The starting design is a nanobody modelled against the urease accessory protein UreE of Deinococcus roseus. All structures and binding outcomes here are computed predictions, not measurements.

Target: MSTRLSGLKRSLLPQSAAEPVQTGPAAGLIRIDRLPEQTLQTLQTLQVVSLPMTCLDRHRVRRRLHTPDGLELGLALPTGTVLHPGMLLHLTPEKAYPIEAAPEEVLCIFPSSMEEALKVAHAIGNLHRDVQINGMQLCILHEPTMELALNRLGVHFERSTRAFLGKPAWEH

Starting nanobody: DVQLVESGGGLVQPGGSLRLSCAASESIFFYYPMAWYRQGPGEQRELVAVIYSDGKTLYADSVKGRFTISRDNAKNMVYLLMSNLRPEDTAVYYCNRVGYDPWGQGTQVTVSS

Co-folded model of the target and the binder:
């Protein structure tokens, strides 16, 4: 709370007054500093307005975003919070705003054997990249350096645009 | 293009148990909250239970203590264990990701008095 010093008369305004303290440039910005509580009734009855977010977007929890239906949200969640697909970011009497994984550029890797899959997973882990694993198929975010690495391994892969839900090694 | 297949329904007496299974064709579905819904004759589809990716669950009041939703992400499966079944539980049961429009065929549960 910043107040004017040196005998400022207006700084004595009682804290119990209902006047809001505006920060930042946007009047009417909806502040999101915690996630709403979900109930089955709200999930069943409300119009859904999905908020597409890439993997990187889901880690950026202190920023502005615009909803598809015209709201401006000011995220102010605790640093280190990670958003996940399906979490509700905002709730009004009429609408629910869940997070959706946005499509983004990925490399989808199709090993031909378990041995090849293990070698590829080990290599990705050594490069400290998040990986999405489904059976023997692996996906990573697209980067030219990762394309080069996969070419050197000689594994079959394809570039694709799809949701990426990769995890660091310790979360597998 | 995701297919959802419900199974495990049947005819059961009041007080009985059934376990429903739900398979999805793509594992990405299991990064979202998954749910069981039901629709009785002439009724709207209603949400029965939800399971989040972190394992948290929500239940309709009418089924709390009797139904258990669970998931097996390695097998791309969601389950609904229904215990102490009542005639009012009679419905077609559907699984889906919350908010997703395409539906499977569902599985019929009939609790005959």
């Amino acid at each position: 709370m910043s107040t004017r010093l040196s005998g400022l008369k207006r700084s004595l305004l009682p804290q119990s007054a209902a006047e809001p303290v505006q920060t930042g440039p946007a009047a009417g910005l909806i502040r999101i500093d915690r996630l709403p509580e979900q109930t089955l009734q709200t999930l069943q009855t409300l119009q859904v307005v999905s908020l597409p977010m890439t993997c990187l977007d889901r880690h950026r929890v202190r920023r502005r975003l615009h909803t598809p239906d015209g709201l401006e949200l000011g995220l102010a969640l605790p640093t280190g919070t990670v958003l996940h697909p399906g979490m509700l970011l905002h709730l009004t009497p009429e609408k629910a705003y869940p997070i959706e994984a946005a499509p983004e550029e990925v490399l989808c890797i199709f090993p031909s054997s378990m041995e090849e899959a293990l070698k590829v997973a080990h290599a990705i882990g050594n490069l400290h990249r998040d990986v999405q694993i489904n059976g023997m198929q692996l996906c990573i975010l697209h980067e030219p350096t990762m394309e080069l690495a996969l070419n050197r391994l000689g594994v079959h892969f394809e570039r694709s645009t799809r949701a990426f839900l990769g995890k660091p090694a310790w979360e597998h | 293009d995701v297919q959802l297949v419900e199974s495990g329904g049947g005819l059961v007496q009041p007080g009985g148990s059934l376990r429903l299974s739900c398979a999805a064709s793509e594992s990405i579905f299991f990064y979202y909250p998954m749910a069981w819904y039901r629709q009785g004759p002439g009724e709207q589809r209603e949400l029965v239970a939800v399971i989040y990716s972190d394992g948290k669950t929500l239940y309709a009041d009418s089924v709390k203590g009797r139904f258990t939703i669970s998931r097996d992400n390695a097998k791309n499966m969601v389950y609904l264990l229904m215990s102490n079944l009542r005639p009012e539980d009679t419905a077609v049961y559907y699984c889906n990701r919350v908010g997703y429009d395409p539906w499977g065929q569902g599985t019929q549960v009939t609790v005959s008095s």

Residues are numbered sequentially along each chain, not by an antibody scheme. In the binder's CDR1, Tyr31, Tyr32 and Pro33 rest against the target's Leu165, Pro85 and Gly86 respectively, and Tyr32 hydrogen-bonds to the backbone of target Ala101. In CDR2, Tyr52 hydrogen-bonds to target Gln38, while Val50 and Leu58 lie against target Leu40. Framework residues Arg45 and Leu47 form backbone hydrogen bonds with target Gln44, and Arg97 in CDR3 makes a salt bridge with target Glu100.

Each trial alters the working design, meaning the best so far, and is compared with it.

## Trial 1: positions 30 and 99

With Phe30 to Glu and Gly99 to Phe, the binder is predicted to bind far more tightly. Neither original residue holds a steady contact. Now Glu30 forms a salt bridge with target Lys167, and Phe99 settles among the target's Leu43, Val48, Leu88, Ala96 and Pro98, a nonpolar patch well suited to an aromatic ring. The pose shifts, pairing binder Glu26 with target Arg162 and bringing Tyr31 against target His84. Either substitution could contribute, and both are carried forward.

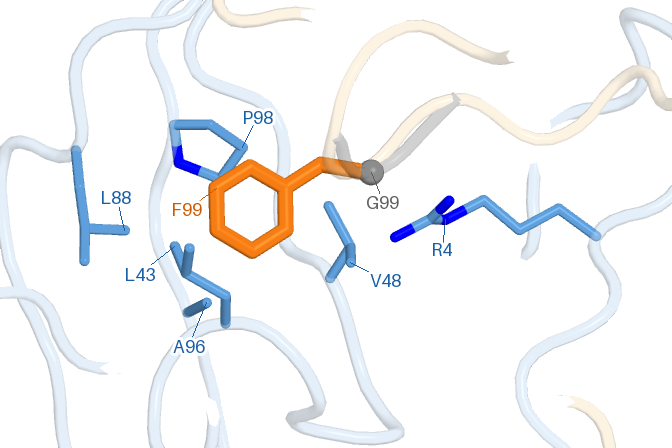
Gly99 to Phe amid target Leu43, Val48, Leu88, Ala96 and Pro98, with the old binder overlaid on the new pose and the old residue gray, the new orange and the target blue. Here and below, any dashes link polar atoms that lie close in one sampled model; a bond that most other predictions lack is treated as absent in the text.

## Trial 2: positions 26 and 101

Once Glu26 changes to Gln and Asp101 to Glu, the predicted grip is about the same. Neutral Gln26 gives up the salt bridge to target Arg162 and only grazes target Asn134. Binder residue 101 skims the target's Leu8 and Arg10 in either form. A new contact between binder Ile28 and target Leu165 may offset the lost charge pair. Neither substitution is kept.

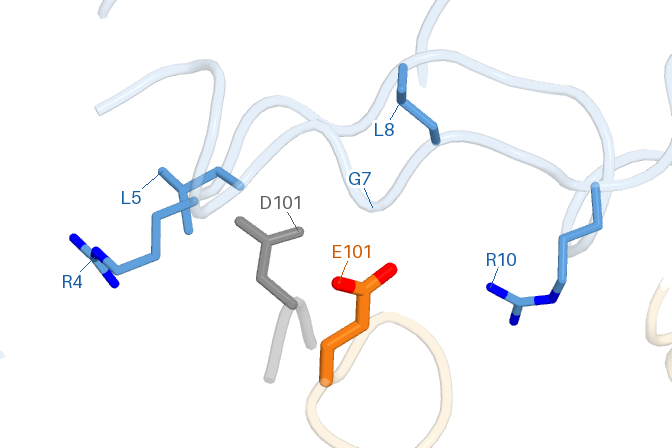
Asp101 to Glu near target Gly7, Leu8 and Arg10.

## Trial 3: positions 31 and 100

Given Tyr31 to Gly and Tyr100 to Asn, predicted binding rises. Gly31 surrenders most of the ring's contact with target His84, Pro85 and Leu165, and Asn100 loses a marginal touch on target Arg4 and Glu100. In the shifted pose, binder Glu30 leaves target Lys167 to hydrogen-bond with Gln132 and lie against Leu165, while binder Tyr32 regains its bond to the target's Ala101 backbone. Removing bulk may let CDR1 seat better. Both substitutions join the working design.

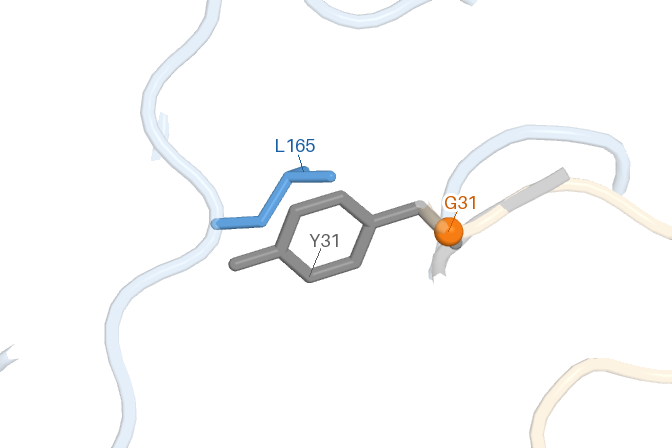
Tyr31 to Gly beside target Leu165, with the old binder overlaid on the new pose.

## Trial 4: positions 26 and 53

After Glu26 to Gln and Ser53 to Asp, predicted affinity improves. Gln26 trades the salt bridge with target Arg162 for a faint touch, and binder residue 53 has no stable contact before or after. These contacts do not explain the gain. Both substitutions are kept, and in the resulting working design it is Glu30 that pairs with target Arg162.

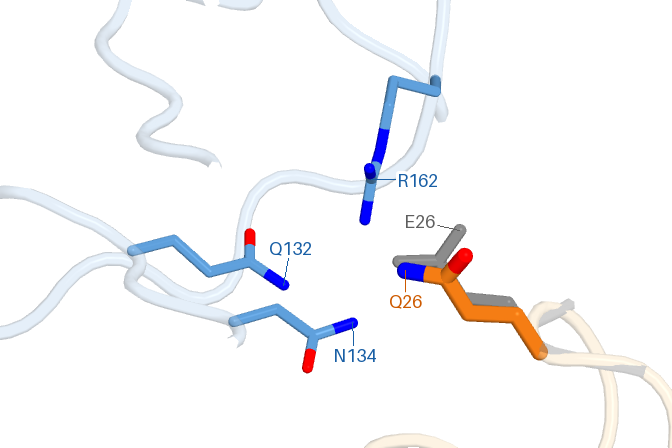
Glu26 to Gln near target Gln132, Asn134 and Arg162.

## Trial 5: positions 52 and 97

Tyr52 to Gly and Arg97 to Tyr produce much weaker predicted binding. The changes remove the ring that hydrogen-bonds to target Gln38 and the positive charge that pairs with target Glu100. No reliable pose emerges, so the new contacts are unknown, though losing both anchors is a plausible cause. The working design stands.

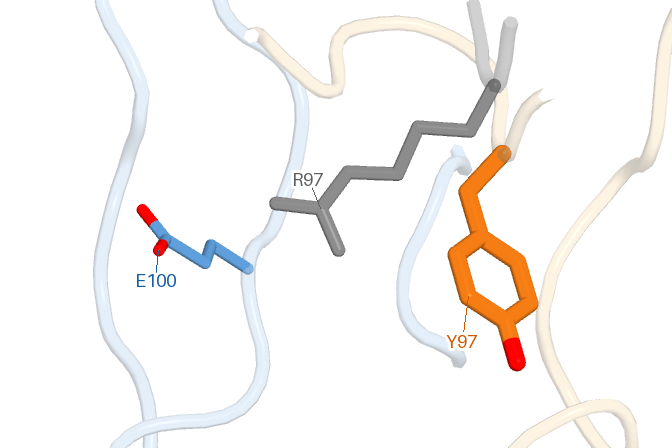
Arg97 to Tyr, shown with target Glu100.

## Trial 6: positions 26 and 31

Carrying Gln26 to Glu and Gly31 to Tyr, the binder is predicted to be looser than the working design. Glu26 merely brushes target Asn134 and Arg162. Tyr31 gains plenty, meeting the target's His84, Pro85 and Lys167 and hydrogen-bonding to the Gly166 backbone. But the pose moves, and binder Glu30 exchanges target Gln132 and Arg162 for Lys167. A residue can apparently add contacts while costing its neighbour better ones. Both reversions are dropped.

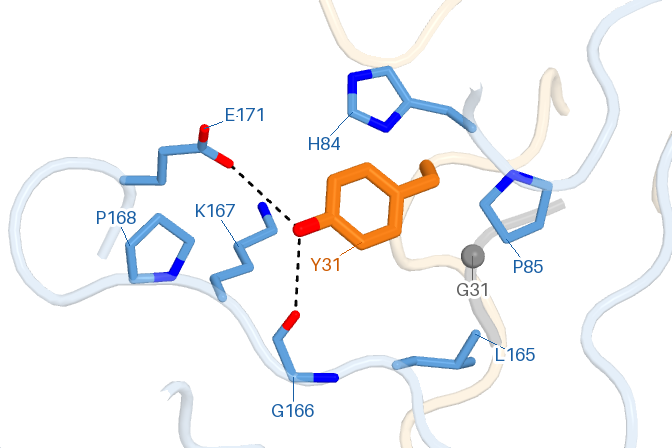
Gly31 to Tyr near target His84, Pro85, Gly166 and Lys167.

## Trial 7: positions 52 and 59

With Tyr52 to Pro and Tyr59 to Met, the modelled binder holds less tightly. Proline cannot replace the tyrosine's hydrogen bond and ring contact with target Gln38, and the pose shifts. Binder residue 59 only grazes target Leu40 either way, so position 52 is the likelier cause. Neither substitution is kept.

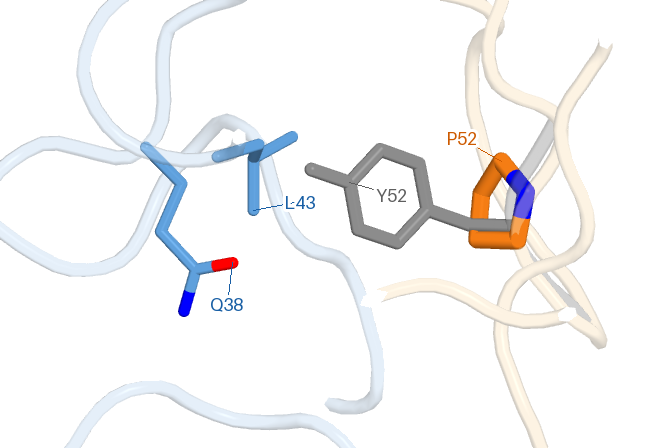
Tyr52 to Pro near target Gln38 and Leu43.

## Trial 8: positions 30 and 52

Once Glu30 becomes Phe and Tyr52 becomes Asn, the expected grip loosens. Phe30 still lies against target Gln132 and Leu165, but cannot supply the hydrogen bond to Gln132 or the salt bridge to Arg162. Asn52 is polar, yet seems too short to hold target Gln38. The working design is unchanged.

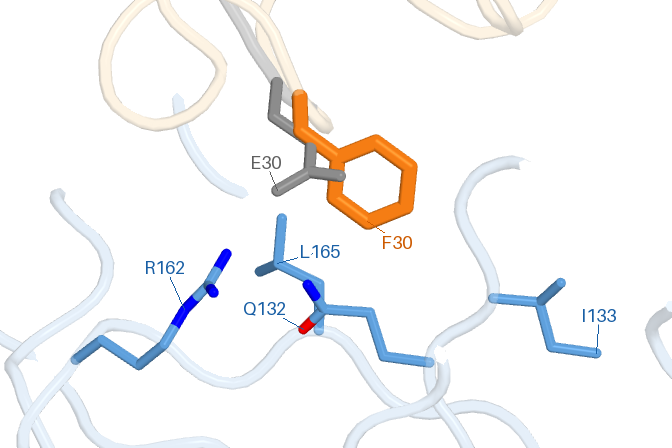
Glu30 to Phe near target Gln132, Arg162 and Leu165.

## Trial 9: positions 26 and 32

Given Gln26 to Glu and Tyr32 to Asp, predicted binding drops steeply. Gln26 has little contact to lose, whereas Tyr32 covers target Pro85 and Gly86 and bonds to the Ala101 backbone. A short carboxylate seems a poor substitute there, especially near target Glu100, but the model finds no dependable pose to check this against. The pair is discarded.

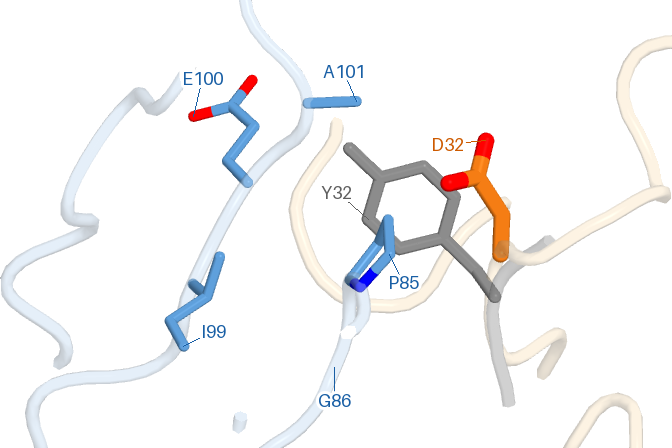
Tyr32 to Asp, shown with target Pro85, Gly86, Glu100 and Ala101.

## Trial 10: positions 32 and 98

After Tyr32 to Val and Val98 to Thr, computed affinity is greatly reduced. Val32 scarcely reaches target Pro85 and has no hydroxyl to offer Ala101. The pose shifts, breaking the bridge from binder Glu30 to target Arg162. Binder residue 98 makes no steady contact in either form, so the missing tyrosine probably matters more. Neither substitution is retained.

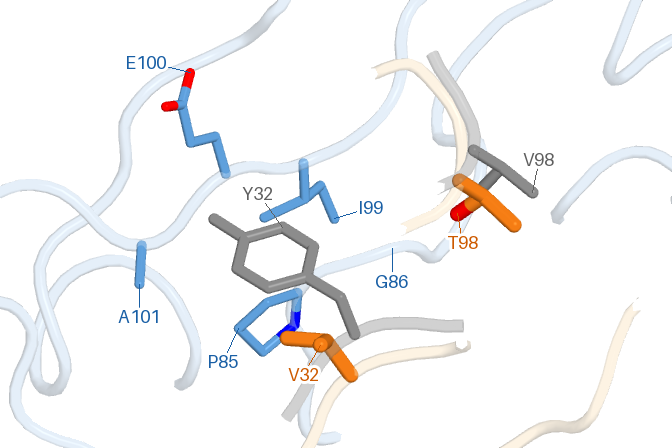
Tyr32 to Val and Val98 to Thr, with target Pro85, Gly86 and Ala101.

## Trial 11: positions 30 and 59

Glu30 to Asp and Tyr59 to Phe leave predicted binding essentially unaltered. Asp30 preserves the hydrogen bond to target Gln132, the salt bridge to Arg162 and the contact with Leu165, suggesting that the carboxylate matters more than side-chain length. Phe59 skims target Leu40 as the tyrosine does. With no clear gain, the working design stays.

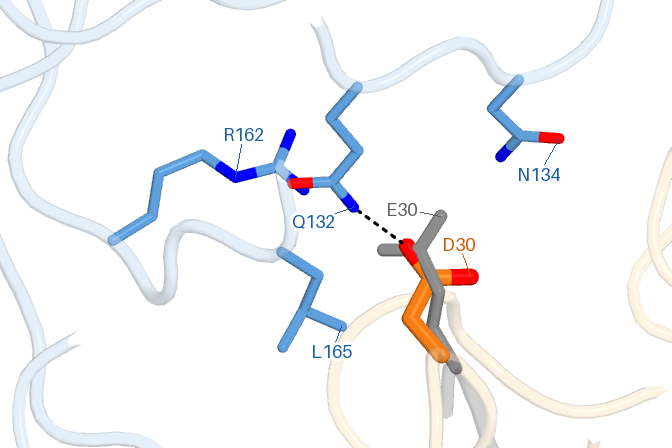
Glu30 to Asp beside target Gln132, Arg162 and Leu165.

## Trial 12: positions 33 and 52

Carrying Pro33 to Gln and Tyr52 to Arg, the binder is predicted to be far looser. Where proline simply rests on target Gly86, Gln33 hydrogen-bonds to that residue's backbone and to target Gln38. Arg52, however, loses the tyrosine's hold on Gln38. The new bonds apparently cannot repay the loss of the aromatic ring and perhaps of proline's rigidity. Both substitutions are set aside.

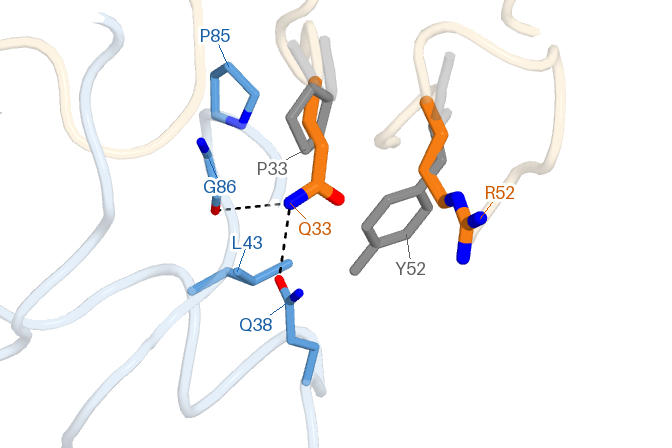
Pro33 to Gln and Tyr52 to Arg near target Gln38 and Gly86.

## Trial 13: positions 31 and 52

With Gly31 to Tyr and Tyr52 to Pro, the modelled binder holds much less tightly. Tyr31 spreads over the target's His84, Pro85, Leu165 and Lys167, while Pro52 lets go of target Gln38. As in trial 6, the pose shifts and binder Glu30 loses target Arg162, which strengthens the suspicion that bulk at 31 unseats CDR1. Neither substitution is kept.

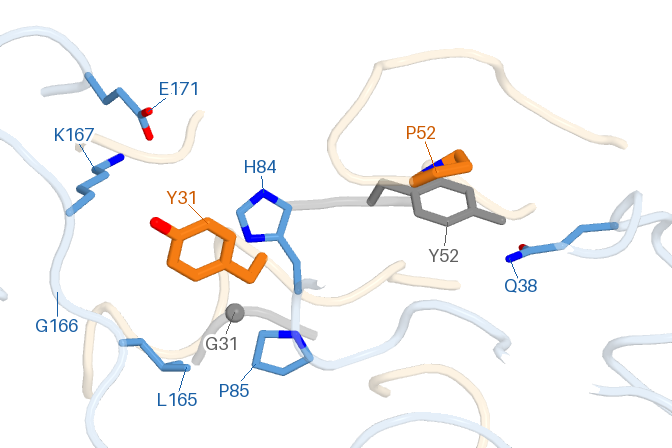
Gly31 to Tyr and Tyr52 to Pro, with target Gln38, His84, Pro85, Leu165 and Lys167.

## Trial 14: positions 26 and 52

Once Gln26 changes to Thr and Tyr52 to Leu, the predicted grip is far weaker. Thr26 loses only a faint touch on target Arg162. Leu52 hardly reaches target Gln38 and cannot hydrogen-bond to it, and binder Leu47 loses its backbone bond to target Gln44. Hydrophobic bulk alone seems insufficient at 52. The working design stands.

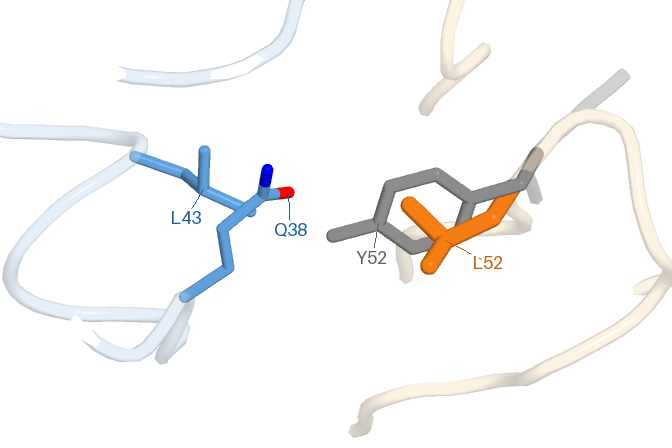
Tyr52 to Leu near target Gln38 and Leu43.

## Trial 15: positions 32 and 52

Given Tyr32 to Glu and Tyr52 to Phe, predicted binding falls sharply. Glu32 still meets target Pro85 and Phe52 still meets target Gln38, but both tyrosines' hydrogen bonds are gone. In the shifted pose, binder Glu30 also loses target Arg162, and Phe99 loses target Ala96. The hydroxyls may help position the binder, although their effect is not isolated here. The pair is dropped.

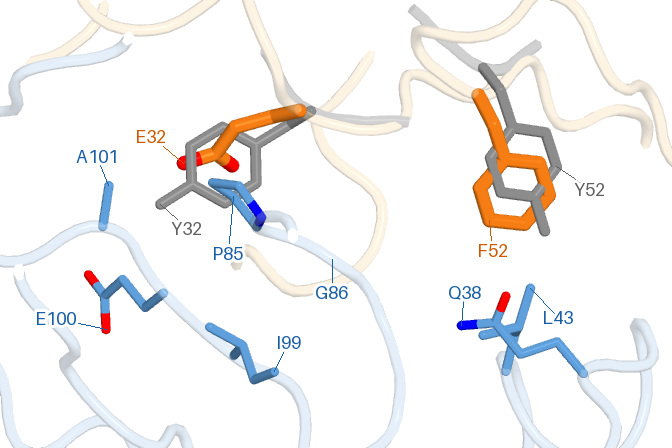
Tyr32 to Glu and Tyr52 to Phe, with target Gln38, Pro85 and Ala101.

## Trial 16: positions 33 and 101

After Pro33 to Leu and Asp101 to Tyr, expected affinity is much reduced. Leu33 keeps the contact with target Gly86 and adds Leu43, but binder Tyr32 comes away from Gly86. Binder residue 101 has no stable contact in either form. Proline may be shaping CDR1, though these small contact changes hardly account for so large a loss. Neither substitution is retained.

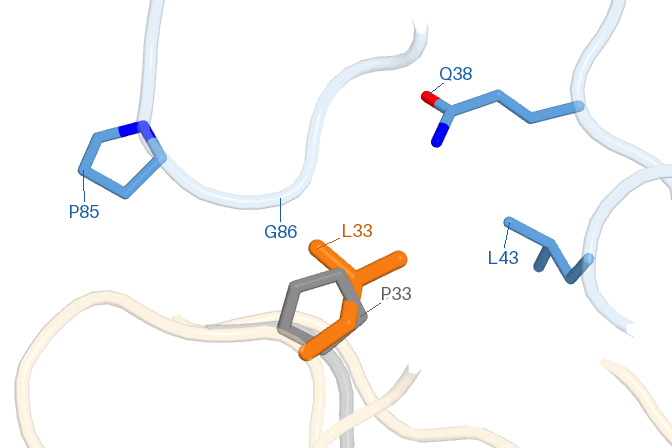
Pro33 to Leu near target Leu43 and Gly86.

## Trial 17: positions 97 and 101

Arg97 to Tyr and Asp101 to Ser produce far weaker predicted binding. Tyr97 forfeits the salt bridge to target Glu100, and Ser101, like the aspartate, makes no steady contact. The pose shifts, separating binder Glu30, Tyr32 and Phe99 from target Arg162, Ala101 and Ala96 respectively. This suggests that the arginine steadies the wider interface. The working design is unchanged.

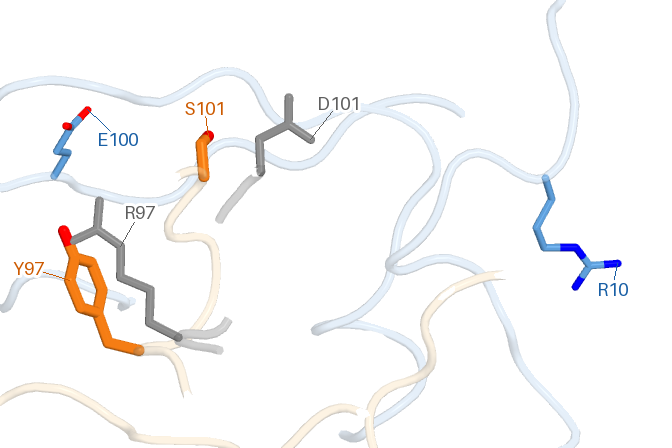
Arg97 to Tyr and Asp101 to Ser, with target Arg10 and Glu100.

## Trial 18: positions 30 and 52

Carrying Glu30 to Arg and Tyr52 to Lys, the binder is predicted to be looser. Arg30 abandons the target's Gln132, Arg162 and Leu165 for Asn134, plausibly because it now shares the charge of Arg162. Lys52 only brushes target Gln38. Both Arg30 and Gln26 hydrogen-bond to target Asn134, apparently without making up the difference. Neither substitution is kept.

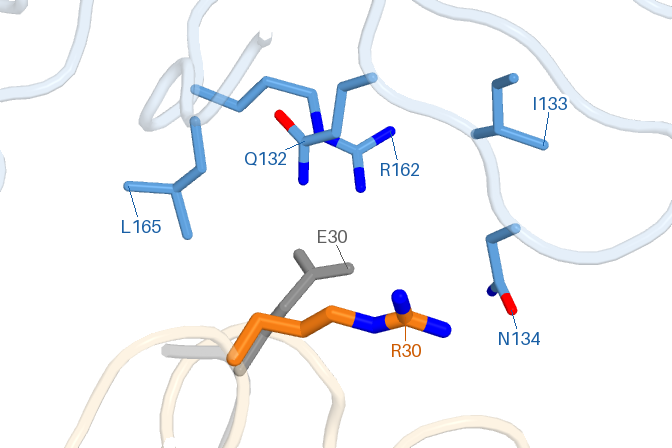
Glu30 to Arg near target Gln132, Asn134, Arg162 and Leu165.

## What this target wants

The best design is the one from trial 4, predicted to bind far more tightly than the start, with a confidently modelled interface. It carries Glu26 to Gln, Phe30 to Glu, Tyr31 to Gly, Ser53 to Asp, Gly99 to Phe and Tyr100 to Asn.

Final nanobody: DVQLVESGGGLVQPGGSLRLSCAASQSIFEGYPMAWYRQGPGEQRELVAVIYDDGKTLYADSVKGRFTISRDNAKNMVYLLMSNLRPEDTAVYYCNRVFNDPWGQGTQVTVSS

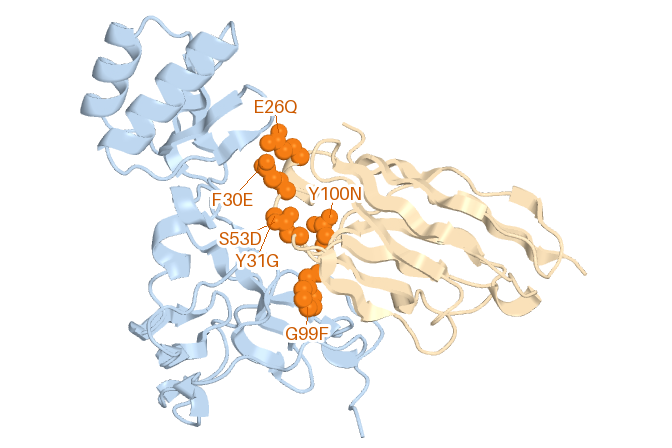
The whole final complex, with the target pale blue, the binder pale orange and side chains that differ from the start as orange spheres.

Because substitutions come in pairs, each position's role is an inference. The predictions favor a large nonpolar side chain at binder position 99, where Phe covers the target's Leu43, Val48, Leu88, Ala96 and Pro98. They favor Glu or Asp at 30, facing target Gln132 and Arg162, with a small neighbour at 31, and Arg at 97 opposite target Glu100.

They also favor tyrosines at 32 and 52, each offering both a ring and a hydrogen bond: Tyr32 to the target's Pro85, Gly86 and Ala101, and Tyr52 to its Gln38. Binder Pro33 sits against target Gly86, while Leu47, Val50 and Leu58, never varied here, cover the target's stretch from Thr39 to Gln44.

The predictions weigh against replacing Tyr32, Pro33, Tyr52 or Arg97, removing the negative charge at 30, or restoring tyrosine at 31. They give little support to adding contacts at one position when the price is dislodging these anchors.